Redesigning a nanobody against an archaeal eL8/eL30/eS12/Gadd45 domain protein

The target is a ribosomal protein eL8/eL30/eS12/Gadd45 domain-containing protein from Archaea: MSKLIAKIVRNAMASNSCRIGSREVLKDINSAKLIICSRSVSRDVVERLRSNGNSSAYIYTIDKNSMELGRLCGKPFRISIISVMDVSKEDLDALIAEAKTEGSKEGGAFINQ

The starting nanobody, numbered sequentially along its chain, is: QVQLQESGGGLVQAGGSLRLSCAASGTIVSRNLMGWYRQAPGKQREWVAGITGSGSLFYADFVKGRFTISRDNAKNTVFLQMNSLKPEDTAVYYCNRDGNINLMSTDPWGKGTQVTVSS

In silico complex, binder last:
């Protein structure tokens, strides 16, 4: 799991700058800068998030199930989708660079051929 | 429906240059993470370069310094300027819109454009 993803999630939880669950994520999707999905989220759901015409949020799928994502967020319950409103361009660019280079196992784990 | 049309490939001698184009429809290139990929015979398709909606540029280690990704928002087109070409750059080059930043897109691939670099 990327240490940068963990940093982004923990900062967003600490500052209350996130939304949890597909309903809340979609409700405020135009304010989101990054959407994080667990491994279990279907490709159809990801594509619906991507196809929202006014959203420019990037989508990142972690190689973790919903229980593990919940633990990352510091919660005792499952979380399948979280959106982040407050993340710097620098952190987003670093996450993209990490995902596109070798060495990120999360970047390769969910490839649908 | 997203459609991507690559062009600009050809035969060039080592050390030469080519400029690839990717004309997009059904999506707005300035709102997406757009990427160039390549596939040589017998190898897996590999990422080459990317440009974000905000204009940030990213390159694979093997092409850094020789290739430049850019876009023309009015034409909804992404470019790859390829300089100092080497025989190992020989491949079919594709563009695509990334669906996720860390997963390959589900959008259909275009036909690509062949780049052949002779020694």
């Amino acid at each position: 799991m990327s240490k940068l993803i963990a940093k982004i999630v923990r900062n967003a939880m600490a500052s209350n700058s996130c939304r949890i669950g597909s309903r809340e994520v979609l409700k405020d999707i135009n304010s989101a800068k990054l959407i994080i999905c667990s491994r279990s989220v279907s490709r159809d759901v990801v594509e619906r998030l991507r196809s929202n015409g006014n959203s420019s949020a990037y989508i990142y799928t972690i190689d973790k199930n919903s229980m593990e994502l919940g633990r990352l967020c510091g919660k005792p319950f499952r979380i399948s989708i979280i959106s982040v409103m407050d993340v710097s361009k620098e952190d987003l660019d670093a996450l993209i660079a990490e995902a596109k280079t070798e060495g990120s196992k999360e970047g390769g784990a969910f490839i649908n051929q | 429906q997203v459609q991507l049309q690559e062009s600009g490939g050809g035969l060039v001698q080592a050390g030469g240059s080519l400029r690839l184009s990717c004309a997009a429809s059904g999506t707005i290139v300035s709102r997406n993470l757009m990427g160039w990929y390549r596939q040589a015979p017998g190898k897996q398709r590999e990422w080459v370069a990317g440009i974000t909606g905000s204009g940030s540029l990213f390159y694979a280690d093997f092409v850094k310094g020789r290739f430049t990704i850019s876009r023309d928002n009015a034409k909804n087109t992404v470019f790859l300027q390829m300089n100092s070409l080497k025989p190992e750059d020989t491949a079919v080059y594709y563009c695509n819109r990334d669906g996720n930043i860390n997963l390959m897109s589900t959008d259909p691939w275009g036909k690509g454009t062949q780049v052949t670099v002779s020694s």

Every structure and outcome here is a computed prediction about the interface, not a laboratory measurement.

What happens with alanine in place of the binder's Phe58, a CDR2 residue that rests on the target's Asp93, Ile96 and Ala97? The candidate ranks lower, so the starting sequence remains the working design. The binder shifts, and Ala58 meets the target's Phe110 instead. A methyl group probably cannot cover the helix surface that the ring does.

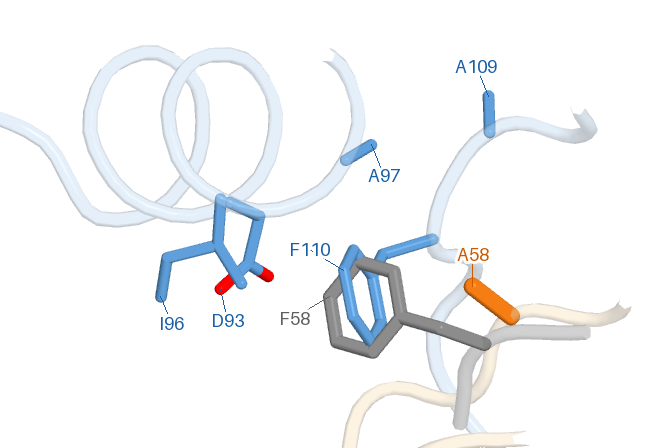
Alanine (new, orange) in place of Phe58 (old, gray), with target residues in blue, including Asp93, Ile96, Ala97 and Phe110. In every panel, a dashed line is a polar contact in that particular model; some don't hold up in repeat predictions, and the text doesn't count them.

In CDR3, Asp98 forms a salt bridge with the target's Lys100 and a backbone hydrogen bond to its Arg50, while Leu103 touches its Thr61. How do proline in place of Asp98 and glutamine in place of Leu103 fare? They are predicted to be severely damaging and are dropped. No reliable binding arrangement emerges. Losing the charge or constraining the backbone could be responsible, but neither swap is isolated.

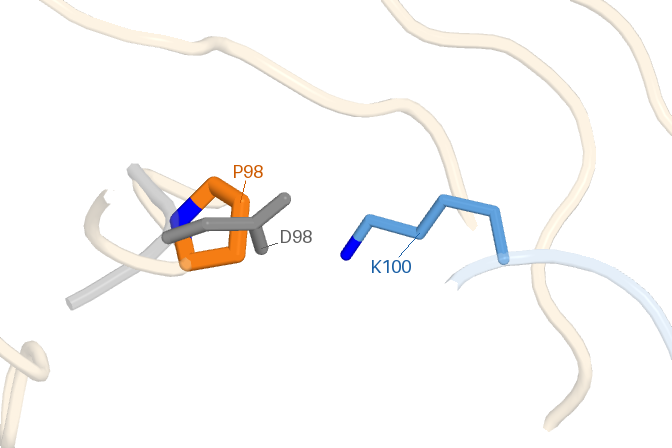
Proline in place of Asp98, laid onto the earlier pose beside the target's Lys100.

What about glutamate in place of Leu33, which lies against the target's Tyr58 and Ile96, with serine in place of Thr52, which only grazes them? This candidate ranks far worse and is set aside. Its position on the target becomes uncertain. A charge beside those largely nonpolar side chains is plausibly costly, though the serine may contribute.

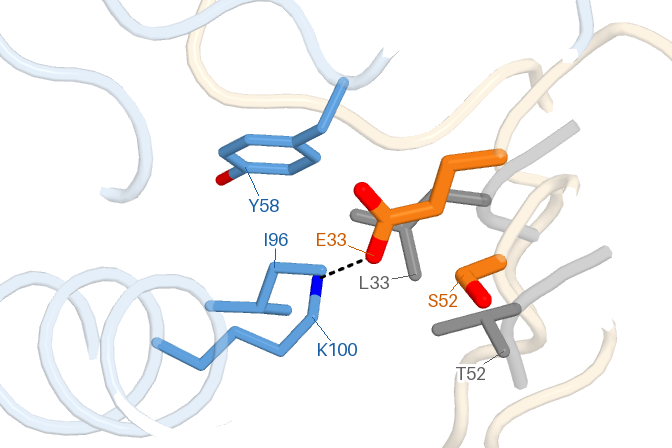
Glutamate in place of Leu33 and serine in place of Thr52, with the target's Tyr58, Ile96 and Lys100.

Met104 in CDR3 touches the target's Ile111. What does proline in its place do? It gives a better predicted binder, which becomes the working design. Pro104 and the binder's Thr106 both settle against the target's Arg43. Shedding the long methionine may let the loop sit more comfortably.

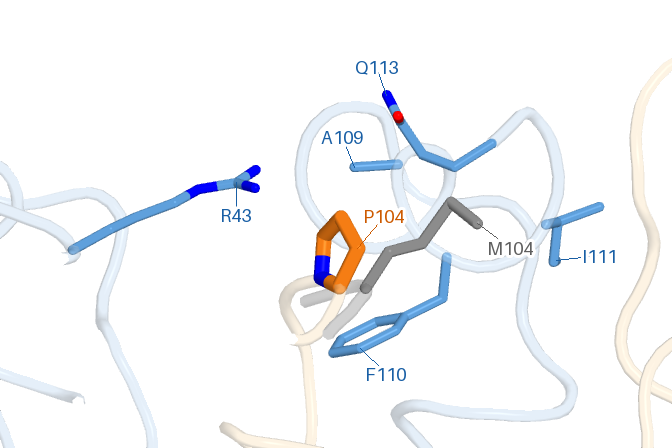
Proline in place of Met104, with the target's Arg43, Phe110 and Ile111.

The binder's Arg31 now hydrogen-bonds to the target's Asn54, while Gly99 scarcely reaches the target's Arg50 and Ile59. What follows from histidine in place of Arg31 and tyrosine in place of Gly99? The pair ranks about the same and is not adopted. Tyr99 leans on the target's Arg50, but His31 makes only glancing contact, and the shifted binder loses contacts with the target's Ile96, Glu47 and Arg43. Gains and losses may cancel.

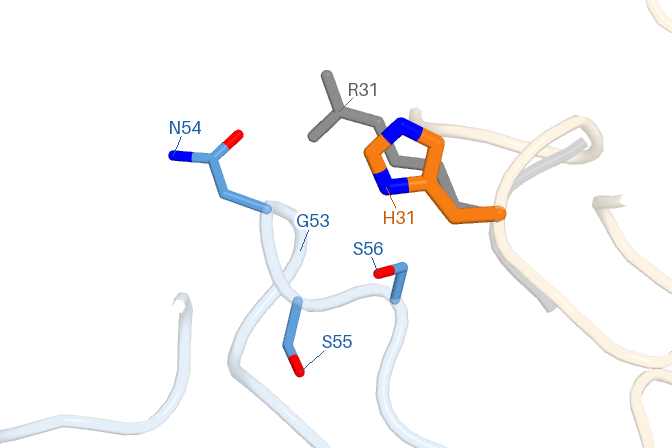
Histidine in place of Arg31, beside the target's loop from Gly53 to Ser56.

Ile101 of CDR3 nestles among the target's Tyr58, Tyr60 and Ile96 and pairs backbone to backbone with its Ile59. Does leucine in place of Ile101 matter? The result is a poorer predicted binder, so isoleucine stays. Leucine keeps those interactions and adds the target's Leu95, so the contacts do not explain the decline.

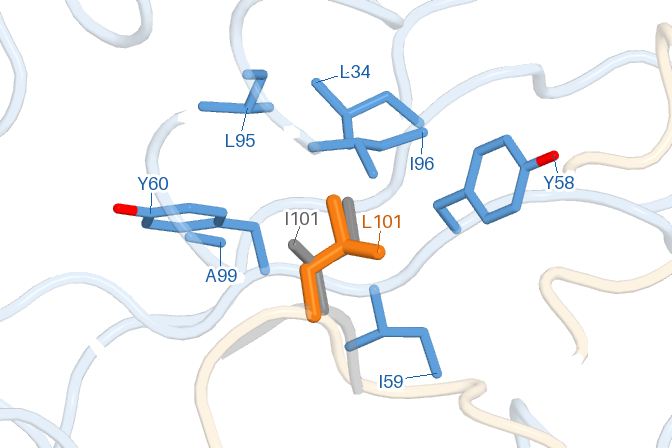
Leucine in place of Ile101, among the target's Tyr58, Tyr60, Leu95 and Ile96.

How about valine in place of that same Ile101, together with aspartate in place of Ser54, which brushes the target's Tyr58 and Lys89? This is predicted to destabilize the complex greatly, and neither swap is kept. In a shifted pose, Val101 no longer reaches the target's Ile96. Asp54 forms a salt bridge with the target's Lys89 but sits near its Asp93. Thinner packing and charge repulsion could both contribute.

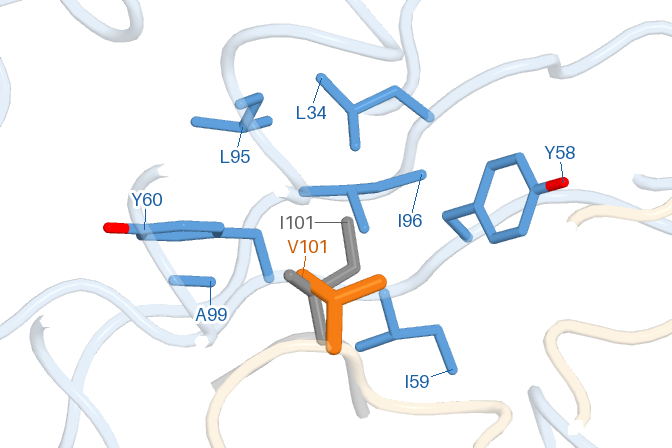
Valine in place of Ile101, with the target's Tyr58, Ile59, Tyr60 and Ile96.

The binder's Gly53 makes a backbone hydrogen bond to the target's Tyr58, and Asn102 in CDR3 touches the target's Tyr60 and bonds to the neighboring Thr61 backbone. What comes of phenylalanine in place of Gly53 and valine in place of Asn102? The candidate ranks far lower and is discarded. It has no dependable modelled placement. Valine's side chain cannot hydrogen-bond, and a ring may crowd the glycine site, so either swap could be responsible.

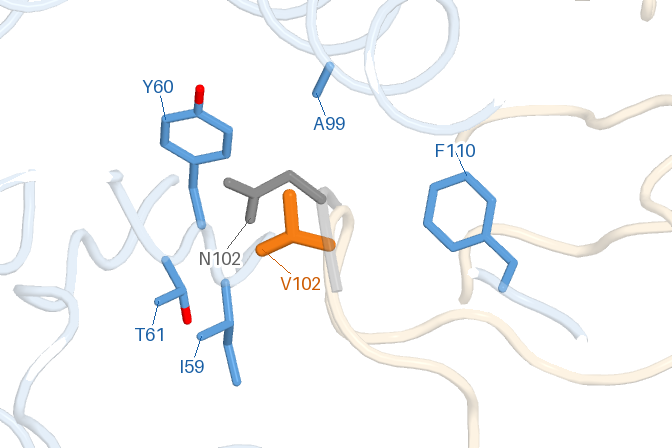
Valine in place of Asn102, near the target's Ile59, Tyr60 and Thr61.

Phe58 still covers the target's Asp93, Ile96 and Ala97, whereas the binder's Ser105 has no lasting partner. What of valine in place of Phe58 and asparagine in place of Ser105? They make a much poorer predicted binder and are left behind. Val58 touches only the target's Asp93, Asn105 stays unengaged, and the binder moves, losing contacts with the target's Tyr58. Like the alanine result, this suggests that the binder's position 58 needs bulk.

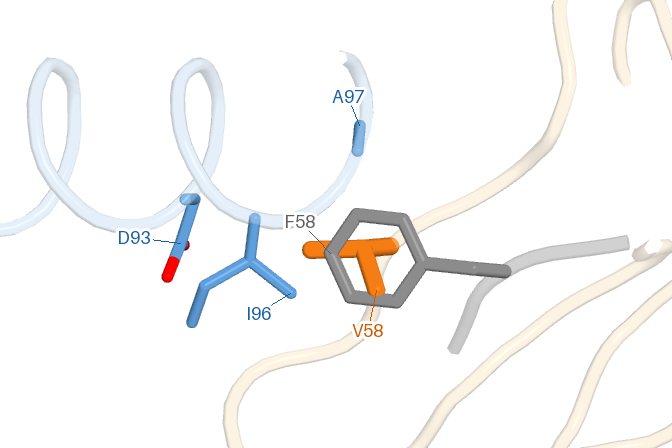
Valine in place of Phe58, with the target's Asp93, Ile96 and Ala97.

How does CDR1 respond to proline in place of Leu33, its contact with the target's Tyr58 and Ile96? The swap is predicted to be damaging and is not retained. Pro33 touches the target's Ser56 and Tyr58 in a shifted pose. New hydrogen bonds form, but apparently do not repay the lost ones to the target's Asn54 and Tyr58, or the lost salt bridge to its Glu47.

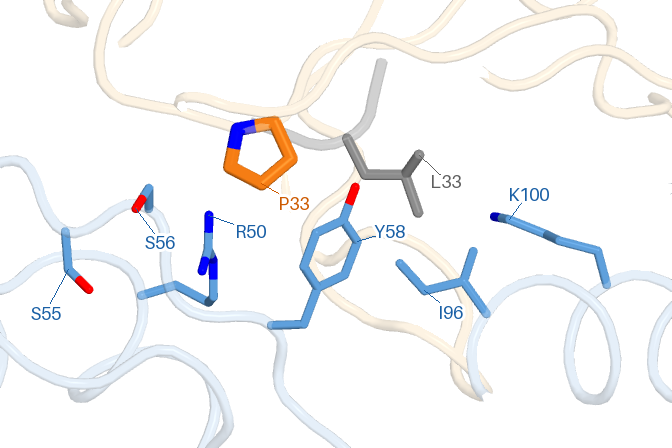
Proline in place of Leu33, with the target's Ser56, Tyr58 and Ile96.

Arg31 bonds to the target's Asn54, and Leu103 rests on its Thr61 and Phe110. What is the effect of valine in place of Arg31 and threonine in place of Leu103? The pair ranks far worse and is dropped. Val31 finds no regular partner, Thr103 merely brushes the target's Thr61, and some polar contacts elsewhere disappear. Either side chain may be too short.

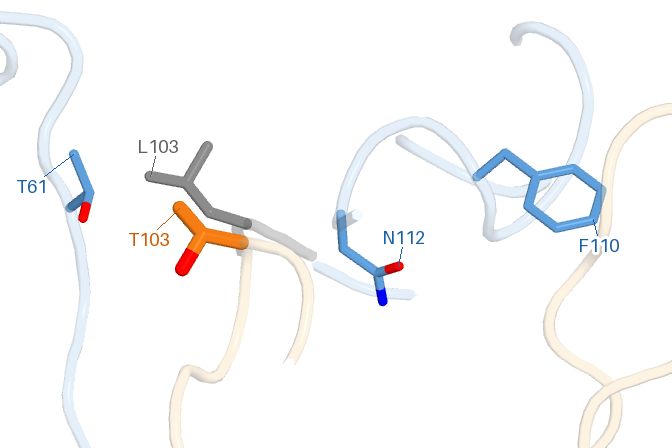
Threonine in place of Leu103, with the target's Thr61, Phe110 and Asn112.

What about arginine in place of Tyr59, which has no consistent target contact, with glycine in place of Pro104, which touches the target's Arg43? These are predicted to be tolerated, ranking about level, and the working design stays. Neither new residue engages the target, but the shifted binder gains contacts with the target's Ser56 and Arg50, perhaps offsetting its losses.

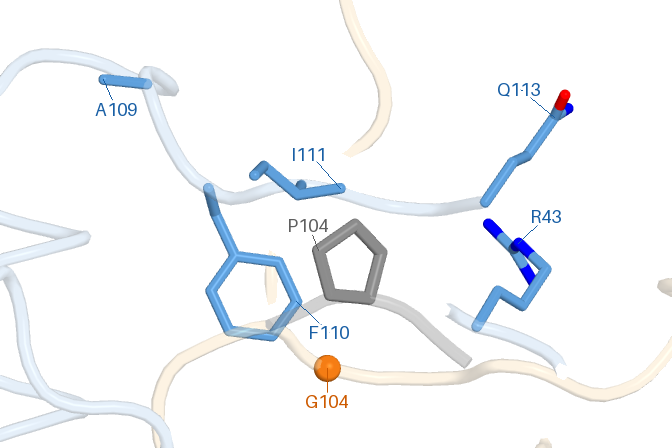
Glycine in place of Pro104, with the target's Arg43, Phe110 and Ile111.

What if proline in place of Leu33, beside the target's Tyr58 and Ile96, accompanies tyrosine in place of Gly99, which skims its Arg50 and Ile59? The combination ranks higher and becomes the working design. Pro33 keeps contact with the target's Tyr58, while Tyr99 lies against its Arg50 and Ile59 and pairs with the Ile59 backbone. The repositioned binder gives up some polar contacts, but its Thr27 and Asn32 bond to the target's Gly53 backbone. Since proline alone ranks lower, it seems to need the tyrosine.

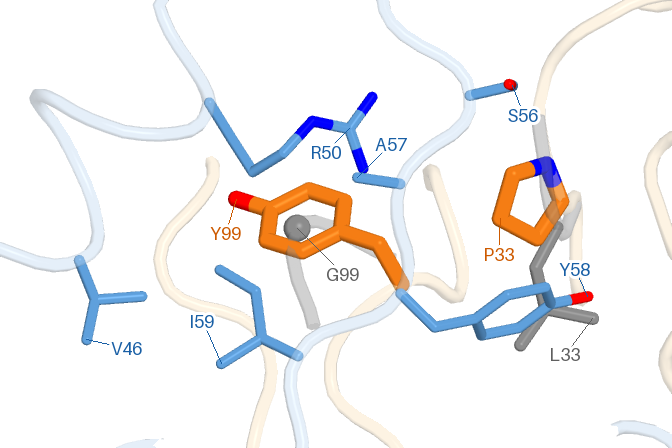
Tyrosine in place of Gly99 and proline in place of Leu33, with the old binder laid onto the new pose by the target's Arg50, Tyr58 and Ile59.

Tyr99 now contacts the target's Arg50 and Ile59, and Thr52 meets its Tyr58. Where do leucine in place of Tyr99 and serine in place of Thr52 lead? The candidate ranks worse, leaving the working design unchanged. Leu99 preserves the backbone pairing but rests on the target's Ser56, Ser52 makes little contact, and the bonds to the target's Gly53 disappear. Reduced packing at either site may be the cause.

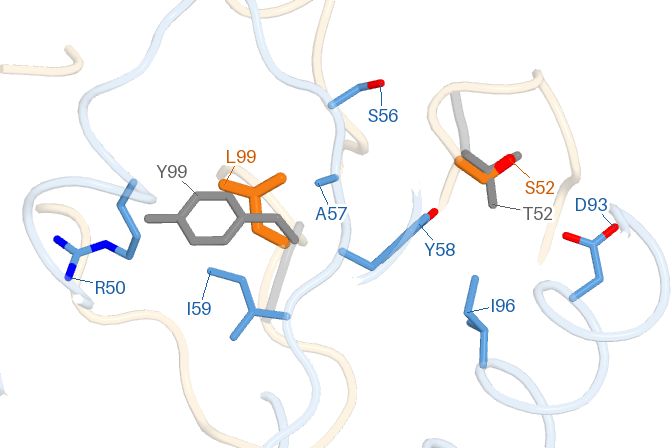
Leucine in place of Tyr99 and serine in place of Thr52, with the target's Arg50, Ser56, Tyr58 and Ile59.

How does leucine in place of Ile101, now among the target's Tyr58, Tyr60, Leu95 and Ile96, combine with glutamine in place of Leu103, which touches its Thr61 and Phe110? The pair is predicted to be advantageous and is carried forward. Leu101 keeps the same partners, Gln103 keeps only Thr61, and the binder's Arg31 regains the target's Asn54 as other CDR1 contacts lapse. Leucine alone ranks worse in the earlier design, so the glutamine or the changed pose may make the difference.

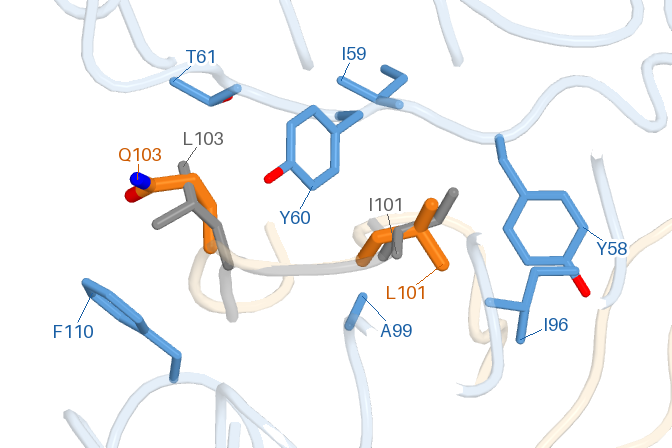
Leucine in place of Ile101 and glutamine in place of Leu103, with the target's Tyr58, Tyr60, Thr61 and Phe110.

The binder's Arg97 bonds to the backbone of the target's Arg50, despite their like charges. What happens with isoleucine in place of both Arg97 and Leu101, the latter still in its hydrophobic pocket? This candidate ranks far lower and is rejected. Ile101 has the same partners, but Ile97 hardly reaches the target's Arg50, and the shifted binder loses bonds to the target's Gly53 and Asn54. Arginine may help hold the pose, though neither swap is isolated.

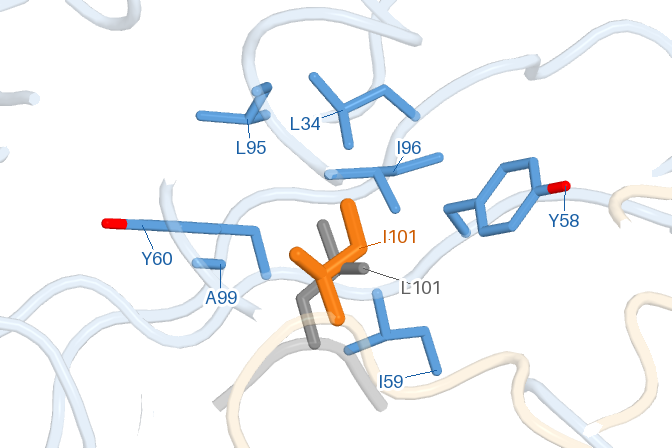
Isoleucine in place of Leu101, with the target's Tyr58, Tyr60, Leu95 and Ile96.

The best design overall carries Pro33, Tyr99, Leu101, Gln103 and Pro104, and ranks far above the start, with a confidently predicted interface: QVQLQESGGGLVQAGGSLRLSCAASGTIVSRNPMGWYRQAPGKQREWVAGITGSGSLFYADFVKGRFTISRDNAKNTVFLQMNSLKPEDTAVYYCNRDYNLNQPSTDPWGKGTQVTVSS

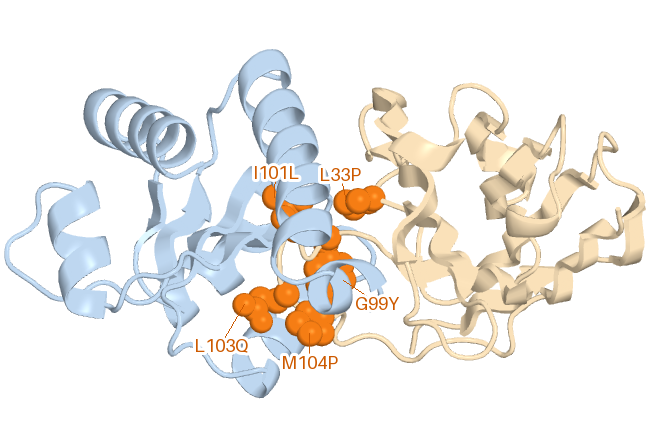
The whole final complex, with the target pale blue, the binder pale orange and the changed side chains as orange spheres.

The predictions favor a binder whose CDR3 pairs with the target's strand at Ile59. On the binder, that means tyrosine at 99, accompanied by proline at 33, and a hydrophobic residue at 101 long enough to reach the target's Ile96, here leucine alongside Gln103. They also favor a large ring at binder position 58 against the target's helix, and proline over methionine at 104. Around this core, the binder's Arg31, Asn32, Ser56, Arg97 and Asn102 supply hydrogen bonds, and its Asp98 pairs with the target's Lys100.

The predictions disfavor shrinking the binder's Phe58. On the less certain evidence of paired swaps, they also disfavor acidic residues at binder positions 33 and 54, bulk at 53, proline at 98, small side chains at 31, 101 and 103, and nonpolar replacements at 97 and 102.